The target is an anti-sigma factor antagonist from Streptomyces.

Target sequence: MSPSYAHAHTYRTRTCTVVEFHGEVDLDGIVEIGRQLDLATAPAAPAVVIDLSPATFVDCSGLSLLCRARRRVGERGGRLRLVCADRRVLRTLRASGLIDAFAPVPTVGEALGGLGPES

Starting antibody Fv, numbered sequentially along each chain: VH: EVQLVESGGGLVKPGGSLRLSCAASGFTFDYYQDHWVRQAPGKGLEWVSSIIWDGLFIYYADSVKGRFTISRDNSGNSLFLQMNSLRVEDTAVYYCARGAYRYVSPGTTSFSFNWGQGTLVTVSS VL: QSVLTQTPSASGTPGQRVTISCSGSRSNIGGLRLYWFQQFPGAAPQLLIYRASKRASGVPARFSGSKSDTSASLAISGLRSEDEAHYYCAAWDSSLNRLVFGGGTKVTVL

Here is the predicted structure of the unmutated complex.
Amino acid sequence: MSPSYAHAHTYRTRTCTVVEFHGEVDLDGIVEIGRQLDLATAPAAPAVVIDLSPATFVDCSGLSLLCRARRRVGERGGRLRLVCADRRVLRTLRASGLIDAFAPVPTVGEALGGLGPES
Amino acid sequence: EVQLVESGGGLVKPGGSLRLSCAASGFTFDYYQDHWVRQAPGKGLEWVSSIIWDGLFIYYADSVKGRFTISRDNSGNSLFLQMNSLRVEDTAVYYCARGAYRYVSPGTTSFSFNWGQGTLVTVSS
Amino acid sequence: QSVLTQTPSASGTPGQRVTISCSGSRSNIGGLRLYWFQQFPGAAPQLLIYRASKRASGVPARFSGSKSDTSASLAISGLRSEDEAHYYCAAWDSSLNRLVFGGGTKVTVL
């Protein structure tokens, strides 16, 4: 497994903003990803999907960014979904007590379906 | 100018306590990890503890777990190490250190890893 | 005992190239957070190299670093008397969730 620099790729759908995490997400990659998450969560009532599928690794720094994004979305009356299928990243979320807070789904398609009206 | 300055070291008997402080100034960084690292006389560097910028993740070396507590204030301008149940083998110079990234421009960041001058802790009868 | 293994010493004459090695594992050296620190006697360590190969601000180009999945190297070309110091490799270990250090290498300039 070769390390790669972390970066974010952000795109919009009709209903939300998707922020993809790429590479090994640790302290060295946090600034760029954090900036894109802050932009995605800045509007009123933001609808955001964080997609961890392209990430090969996420450490405590990356988890802190997820928590920041969730807090910002909550403060602004928005909605956030997390996409994660990687067993290692899911184990990290579970060990950190974050699995229930994020309730990750395995695909972007499931996340987009979940951002619709609750009722 | 980025600067870290430790204080609070001194002589203490085994079983005693000390509280170390580290004052941080000149930092304009968005993301950082703080560390306490110690160096026994004539020996190498030994990691003691780390705390992430938001305080959500804290880690300790096995040799100090349960005896030492790392903390910081909400501003990130002060880092602390509460050391209880001190032992002779805890004798060392204690450094605080901060690894941090600063935004420069889109797609460009700078990195620093700064150390304080150290504060000596001597645990002796 | 150090998680990262360094040879304890290296030496050279002015102008020579000295190489310091650091051995570890994929969970530490294999990651992105790999550093080299320089420490002069009586002083705090200073960052020399980060991300295995990037020089910190103000570090001369004669210092260079490289790595594989389990080992790292620091090279000092054009050795000078002011390079006499201890050199430590360090990395964040993603399995142990800690900053790990090598035992240090004392570089002597003959």

All structures and effects on binding were computed by a predictive model, not measured.

## Step 1: Heavy-chain 31 and 33

Two heavy-chain CDR-H1 replacements, Y to F at position 31 and Q to V at position 33, were predicted to impair binding. Y31 had rested on target I30, V31 and L65, while Q33 touched L27 and hydrogen-bonded to S61. Losing polar groups may have mattered, but the variant gave no reliable pose to check.

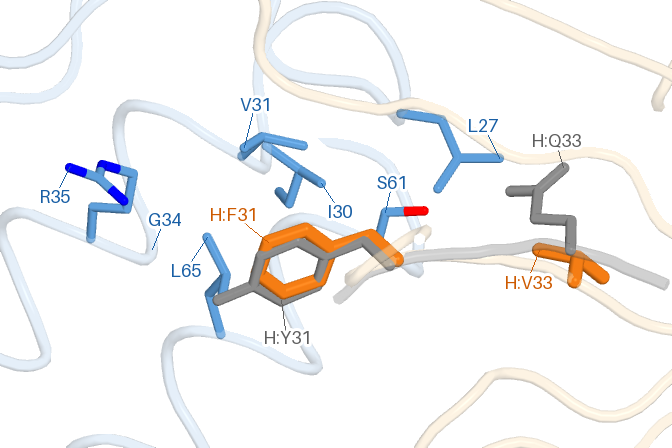
Heavy-chain Y31 to F and Q33 to V, with old side chains gray, new ones orange, and target residues including I30, V31 and S61 blue. In every panel, a dashed line is a polar contact in that particular model; the description keeps to bonds found in a majority of the models.

## Step 2: Heavy-chain 59, light-chain 33

With Y to D at heavy-chain position 59 (CDR-H2) and R to K at light-chain position 33 (CDR-L1), the antibody was expected to be a weaker binder. The tyrosine had contacted target C60; the arginine lay against D26 and L27 and paired with target D59. Lysine keeps the charge but perhaps lacked the reach. The new contacts were uncertain.

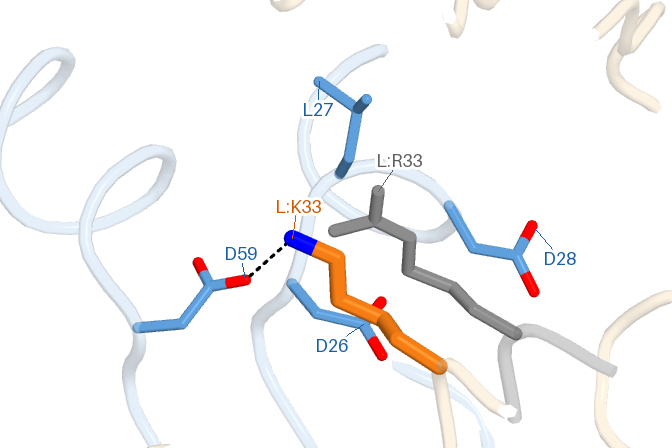
Light-chain R33 to K beside target D26, L27, D28 and D59.

## Step 3: Heavy-chain 103, light-chain 33

Pairing the same light-chain replacement with Y to V at heavy-chain position 103 (CDR-H3) was predicted to diminish binding. Y103 had covered target V31 and R35, and the variant could not be placed confidently. Suspicion fell on the recurring lysine, though it was never tested alone.

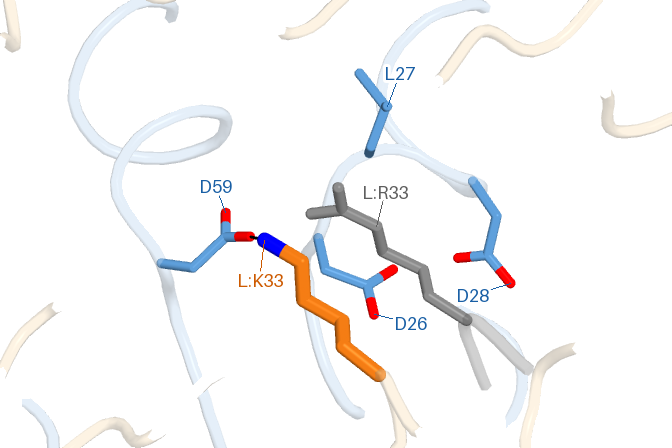
Light-chain R33 to K near target L27 and the aspartates D26, D28 and D59.

## Step 4: Heavy-chain 31 and 54

Heavy-chain Y to F at position 31 and D to F at position 54 (CDR-H2) made the design less likely to bind, by the model. D54 had hydrogen-bonded to target S64, which a phenyl ring cannot do. No dependable pose emerged, and the missing Y31 hydroxyl could also have contributed.

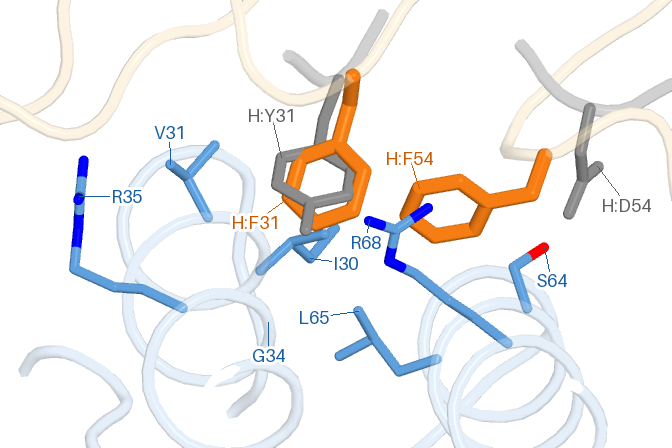
Heavy-chain Y31 and D54, each changed to F, near target I30, V31, S64 and L65.

## Step 5: Heavy-chain 52 and 109

Heavy-chain I to L at position 52 (CDR-H2) and T to R at position 109 (CDR-H3) were predicted to boost binding greatly, and this became the running best. Position 52 stayed on target C60, while position 109 traded contact with V31 for a salt bridge to E32 on the same helix. That charge pair seemed the likelier source of the gain, which came although heavy-chain Q33 lost its contacts.

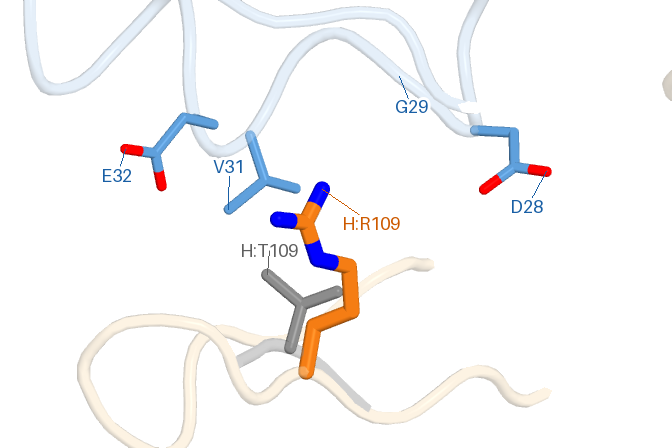
Heavy-chain T109 to R beside target V31 and E32.

## Step 6: Heavy-chain 57, light-chain 54

F to L at heavy-chain position 57 (CDR-H2) and K to Y at light-chain position 54 (CDR-L2) were expected to give a far weaker binder. The phenylalanine had spanned helical target residues C60, L63 and S64, and the lysine had hydrogen-bonded to Y5. Leucine may have covered the helix less well, but the variant's placement was unresolved.

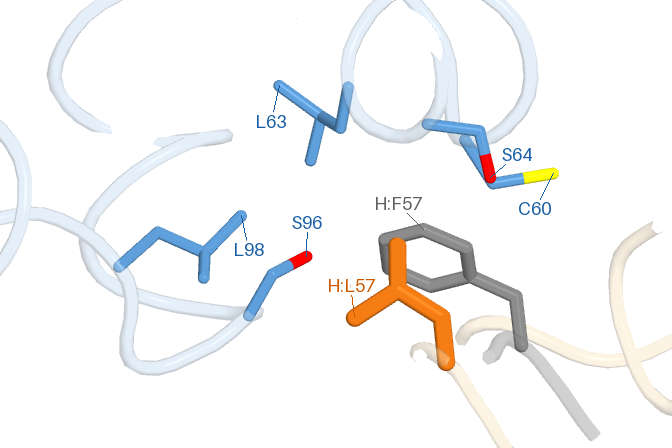
Heavy-chain F57 to L against target C60, L63 and S64.

## Step 7: Heavy-chain 56, light-chain 51

L to F at heavy-chain position 56 (CDR-H2), with R to N at light-chain position 51 (CDR-L2), was predicted to impair binding severely. L56 had touched target C67, while R51 lay on Y5 and formed a salt bridge with D28. Without a trustworthy pose, crowding at C67 and a poorer match to D28 were both plausible.

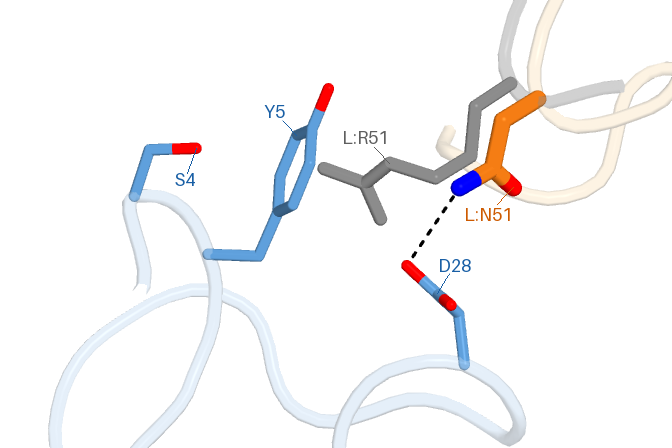
Light-chain R51 to N near target S4, Y5 and D28.

## Step 8: Heavy-chain 101, light-chain 51

After Y to R at heavy-chain position 101 (CDR-H3) and R to K at light-chain position 51, the model found binding much less likely. Y101 had contacted target L27 and V31 and hydrogen-bonded to D28, which also partnered light-chain R51. Arginine may have suited that partly hydrophobic spot poorly, though the new contacts could not be established.

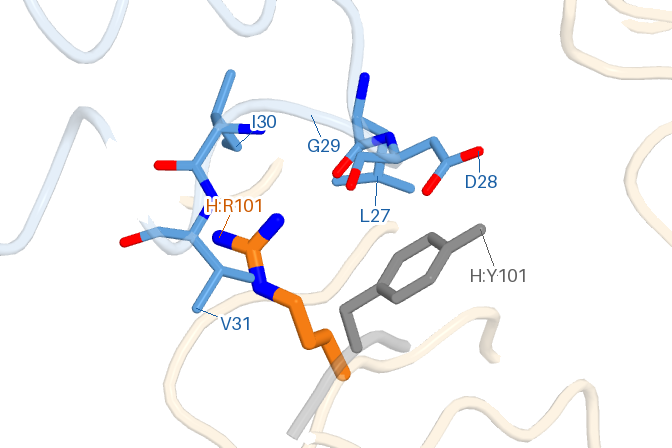
Heavy-chain Y101 to R, overlaid on the earlier pose, with target L27, D28 and V31.

## Step 9: Heavy-chain 52 and 109

Heavy-chain L to F at position 52 and R to N at position 109 were predicted to diminish binding sharply. Short, neutral asparagine could not reproduce the salt bridge to target E32, and phenylalanine may have been too bulky beside C60. No convincing complex was available to tell these apart.

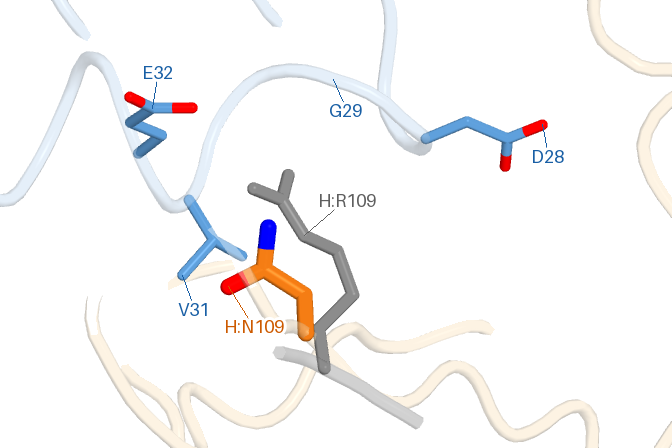
Heavy-chain R109 to N near target G29, V31 and E32.

## Step 10: Light-chain 31 and 51

Light-chain G to R at position 31 (CDR-L1) and R to H at position 51 were predicted to improve binding, and both were carried forward. Where glycine had made no consistent contact, R31 paired with target E24 and leaned on target F57, plausibly extending the interface across these loops. H51 held target D28 by a hydrogen bond in place of the salt bridge, while heavy-chain Y101 lost its own bond to D28.

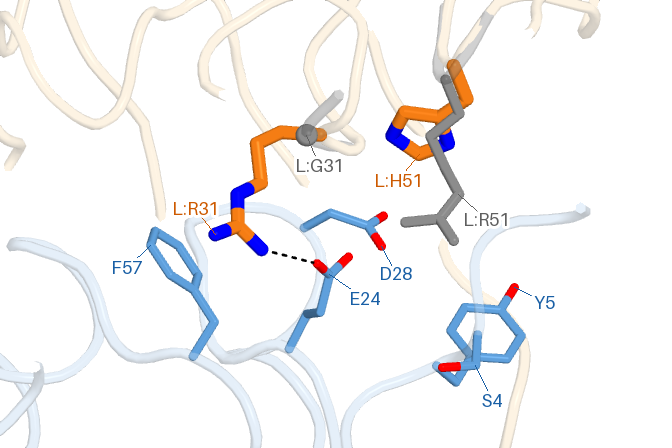
Light-chain G31 to R and R51 to H with target Y5, E24, D28 and F57.

## Step 11: Heavy-chain 54 and 106

Heavy-chain D to G at position 54 and P to G at position 106 (CDR-H3) were expected to make a much weaker binder. Glycine removed the side chain that bonded to target S64, whereas P106 had only grazed E32. Two glycines may also have loosened the loops; the pose was uncertain.

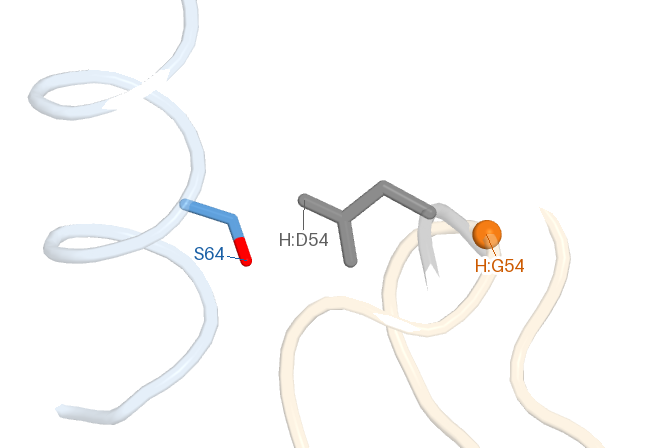
Heavy-chain D54 to G, overlaid on the earlier pose, beside target S64.

## Step 12: Heavy-chain 53, light-chain 32 and 94

Together, W to I at heavy-chain position 53 (CDR-H2), L to I at light-chain position 32 (CDR-L1) and S to V at light-chain position 94 (CDR-L3) were predicted to impair binding. W53 had bridged target L27, I30, S61 and S64; isoleucine gained L65 but lost L27 and S61. Heavy-chain Y31 left I30 and L65 for G34 and R35, suggesting that the large ring had organized this patch. Light-chain residue 32 shifted from target P3 and D26 to D28, and residue 94 eased away from target F57.

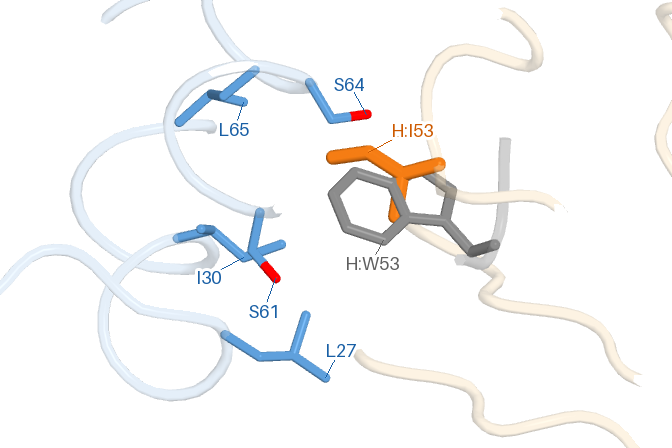
Heavy-chain W53 to I among target L27, I30, S61, S64 and L65.

## Step 13: Heavy-chain 52, 101 and 103

Heavy-chain L to I at position 52, Y to G at position 101 and Y to E at position 103 made the design far more likely to bind, by the model, giving a new running best. I52 kept target C60 and S61, and G101 merely brushed L27 and V31. E103 turned packing against target R35 into a salt bridge, despite the like charge of nearby E32. Heavy-chain R109 exchanged a backbone hydrogen bond at target D28 for bonds at A6 and G29, perhaps using room freed by the glycine.

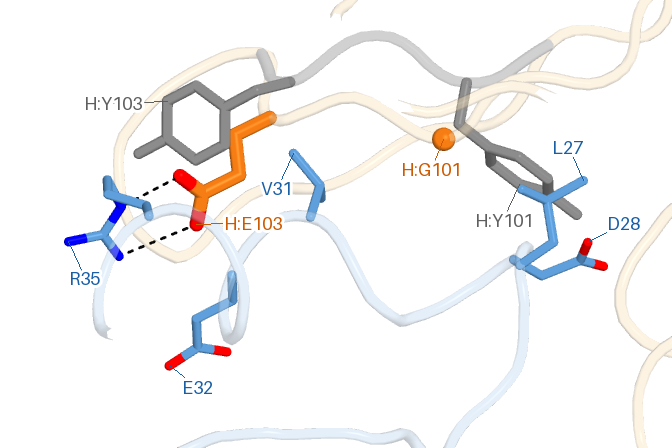
Heavy-chain Y101 to G and Y103 to E with target L27, V31, E32 and R35.

## Step 14: Heavy-chain 103 and 111

Heavy-chain E to K at position 103 and F to I at position 111 (CDR-H3) left predicted binding about unchanged and were not kept. K103 lost the bridge to target R35 and scarcely reached E32, while I111 kept D28 but lost L27. Light-chain H51 bonded to D28 as light-chain R33 and Y35 lost their bonds to it. The contacts did not explain why these losses cost so little.

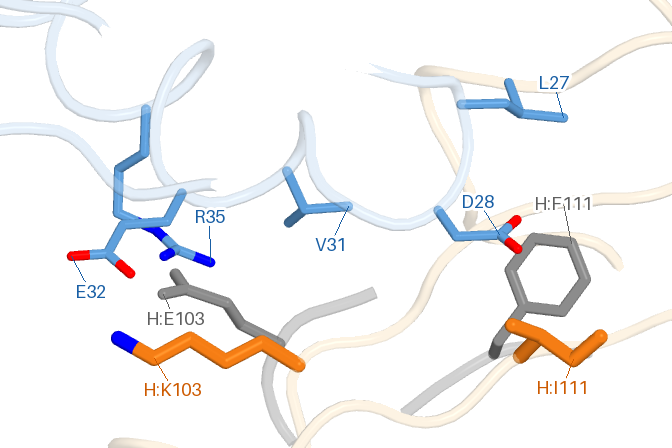
Heavy-chain E103 to K and F111 to I near target L27, D28, E32 and R35.

## Step 15: Heavy-chain 109 and 111

Heavy-chain R to Y at position 109 and F to H at position 111 were predicted to diminish binding. Y109 still touched target Y5 but lost the E32 salt bridge and the backbone bonds to A6 and G29. H111 kept the packing on L27 and D28 and added a hydrogen bond to D28, apparently too little to compensate.

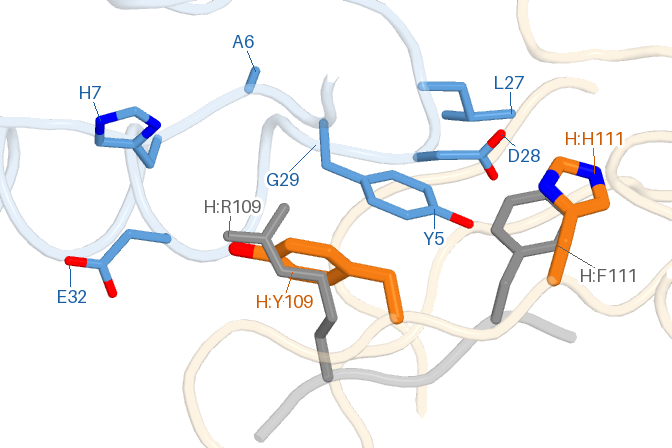
Heavy-chain R109 to Y and F111 to H with target Y5, A6, D28, G29 and E32.

## What the predictions favored

The best design came from step 13 and was expected to be a far stronger binder than the start. It carried heavy-chain G101, E103 and R109 and light-chain R31 and H51, with heavy-chain position 52 back at isoleucine.

Final sequence: VH: EVQLVESGGGLVKPGGSLRLSCAASGFTFDYYQDHWVRQAPGKGLEWVSSIIWDGLFIYYADSVKGRFTISRDNSGNSLFLQMNSLRVEDTAVYYCARGAGREVSPGTRSFSFNWGQGTLVTVSS VL: QSVLTQTPSASGTPGQRVTISCSGSRSNIGRLRLYWFQQFPGAAPQLLIYHASKRASGVPARFSGSKSDTSASLAISGLRSEDEAHYYCAAWDSSLNRLVFGGGTKVTVL

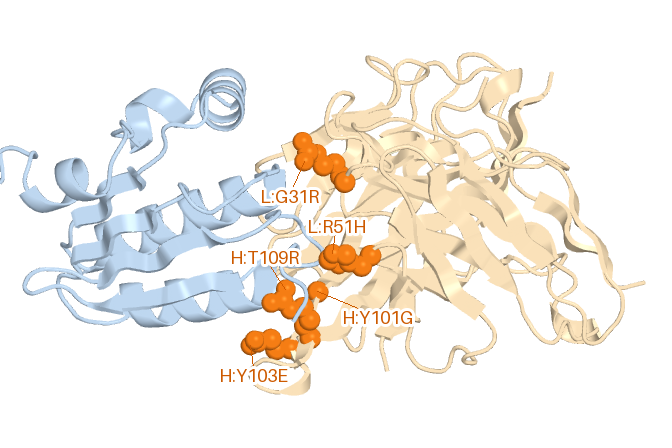
The final complex, with the target pale blue, the binder pale orange and side chains that differ from the start as orange spheres.

The predictions favored long, positive side chains facing the target's acids: heavy-chain R109 at E32, light-chain R31 at E24, and light-chain R33 at D28 and D59. On the target helices bearing I30 and C60 to C67, they favored aromatic and aliphatic packing from heavy-chain Y31, I52, W53, L56 and F57, with D54 as a polar partner for target S64. Heavy-chain position 101 could be small, position 103 tolerated either charge, and light-chain position 51 accepted histidine.

Because replacements always came in groups, these assignments remained inferences. The predictions argued against shrinking heavy-chain W53 or F57, putting phenylalanine at heavy-chain 52 or 56, removing the heavy-chain D54 carboxylate, or giving up arginine at heavy-chain 109 or light-chain 33.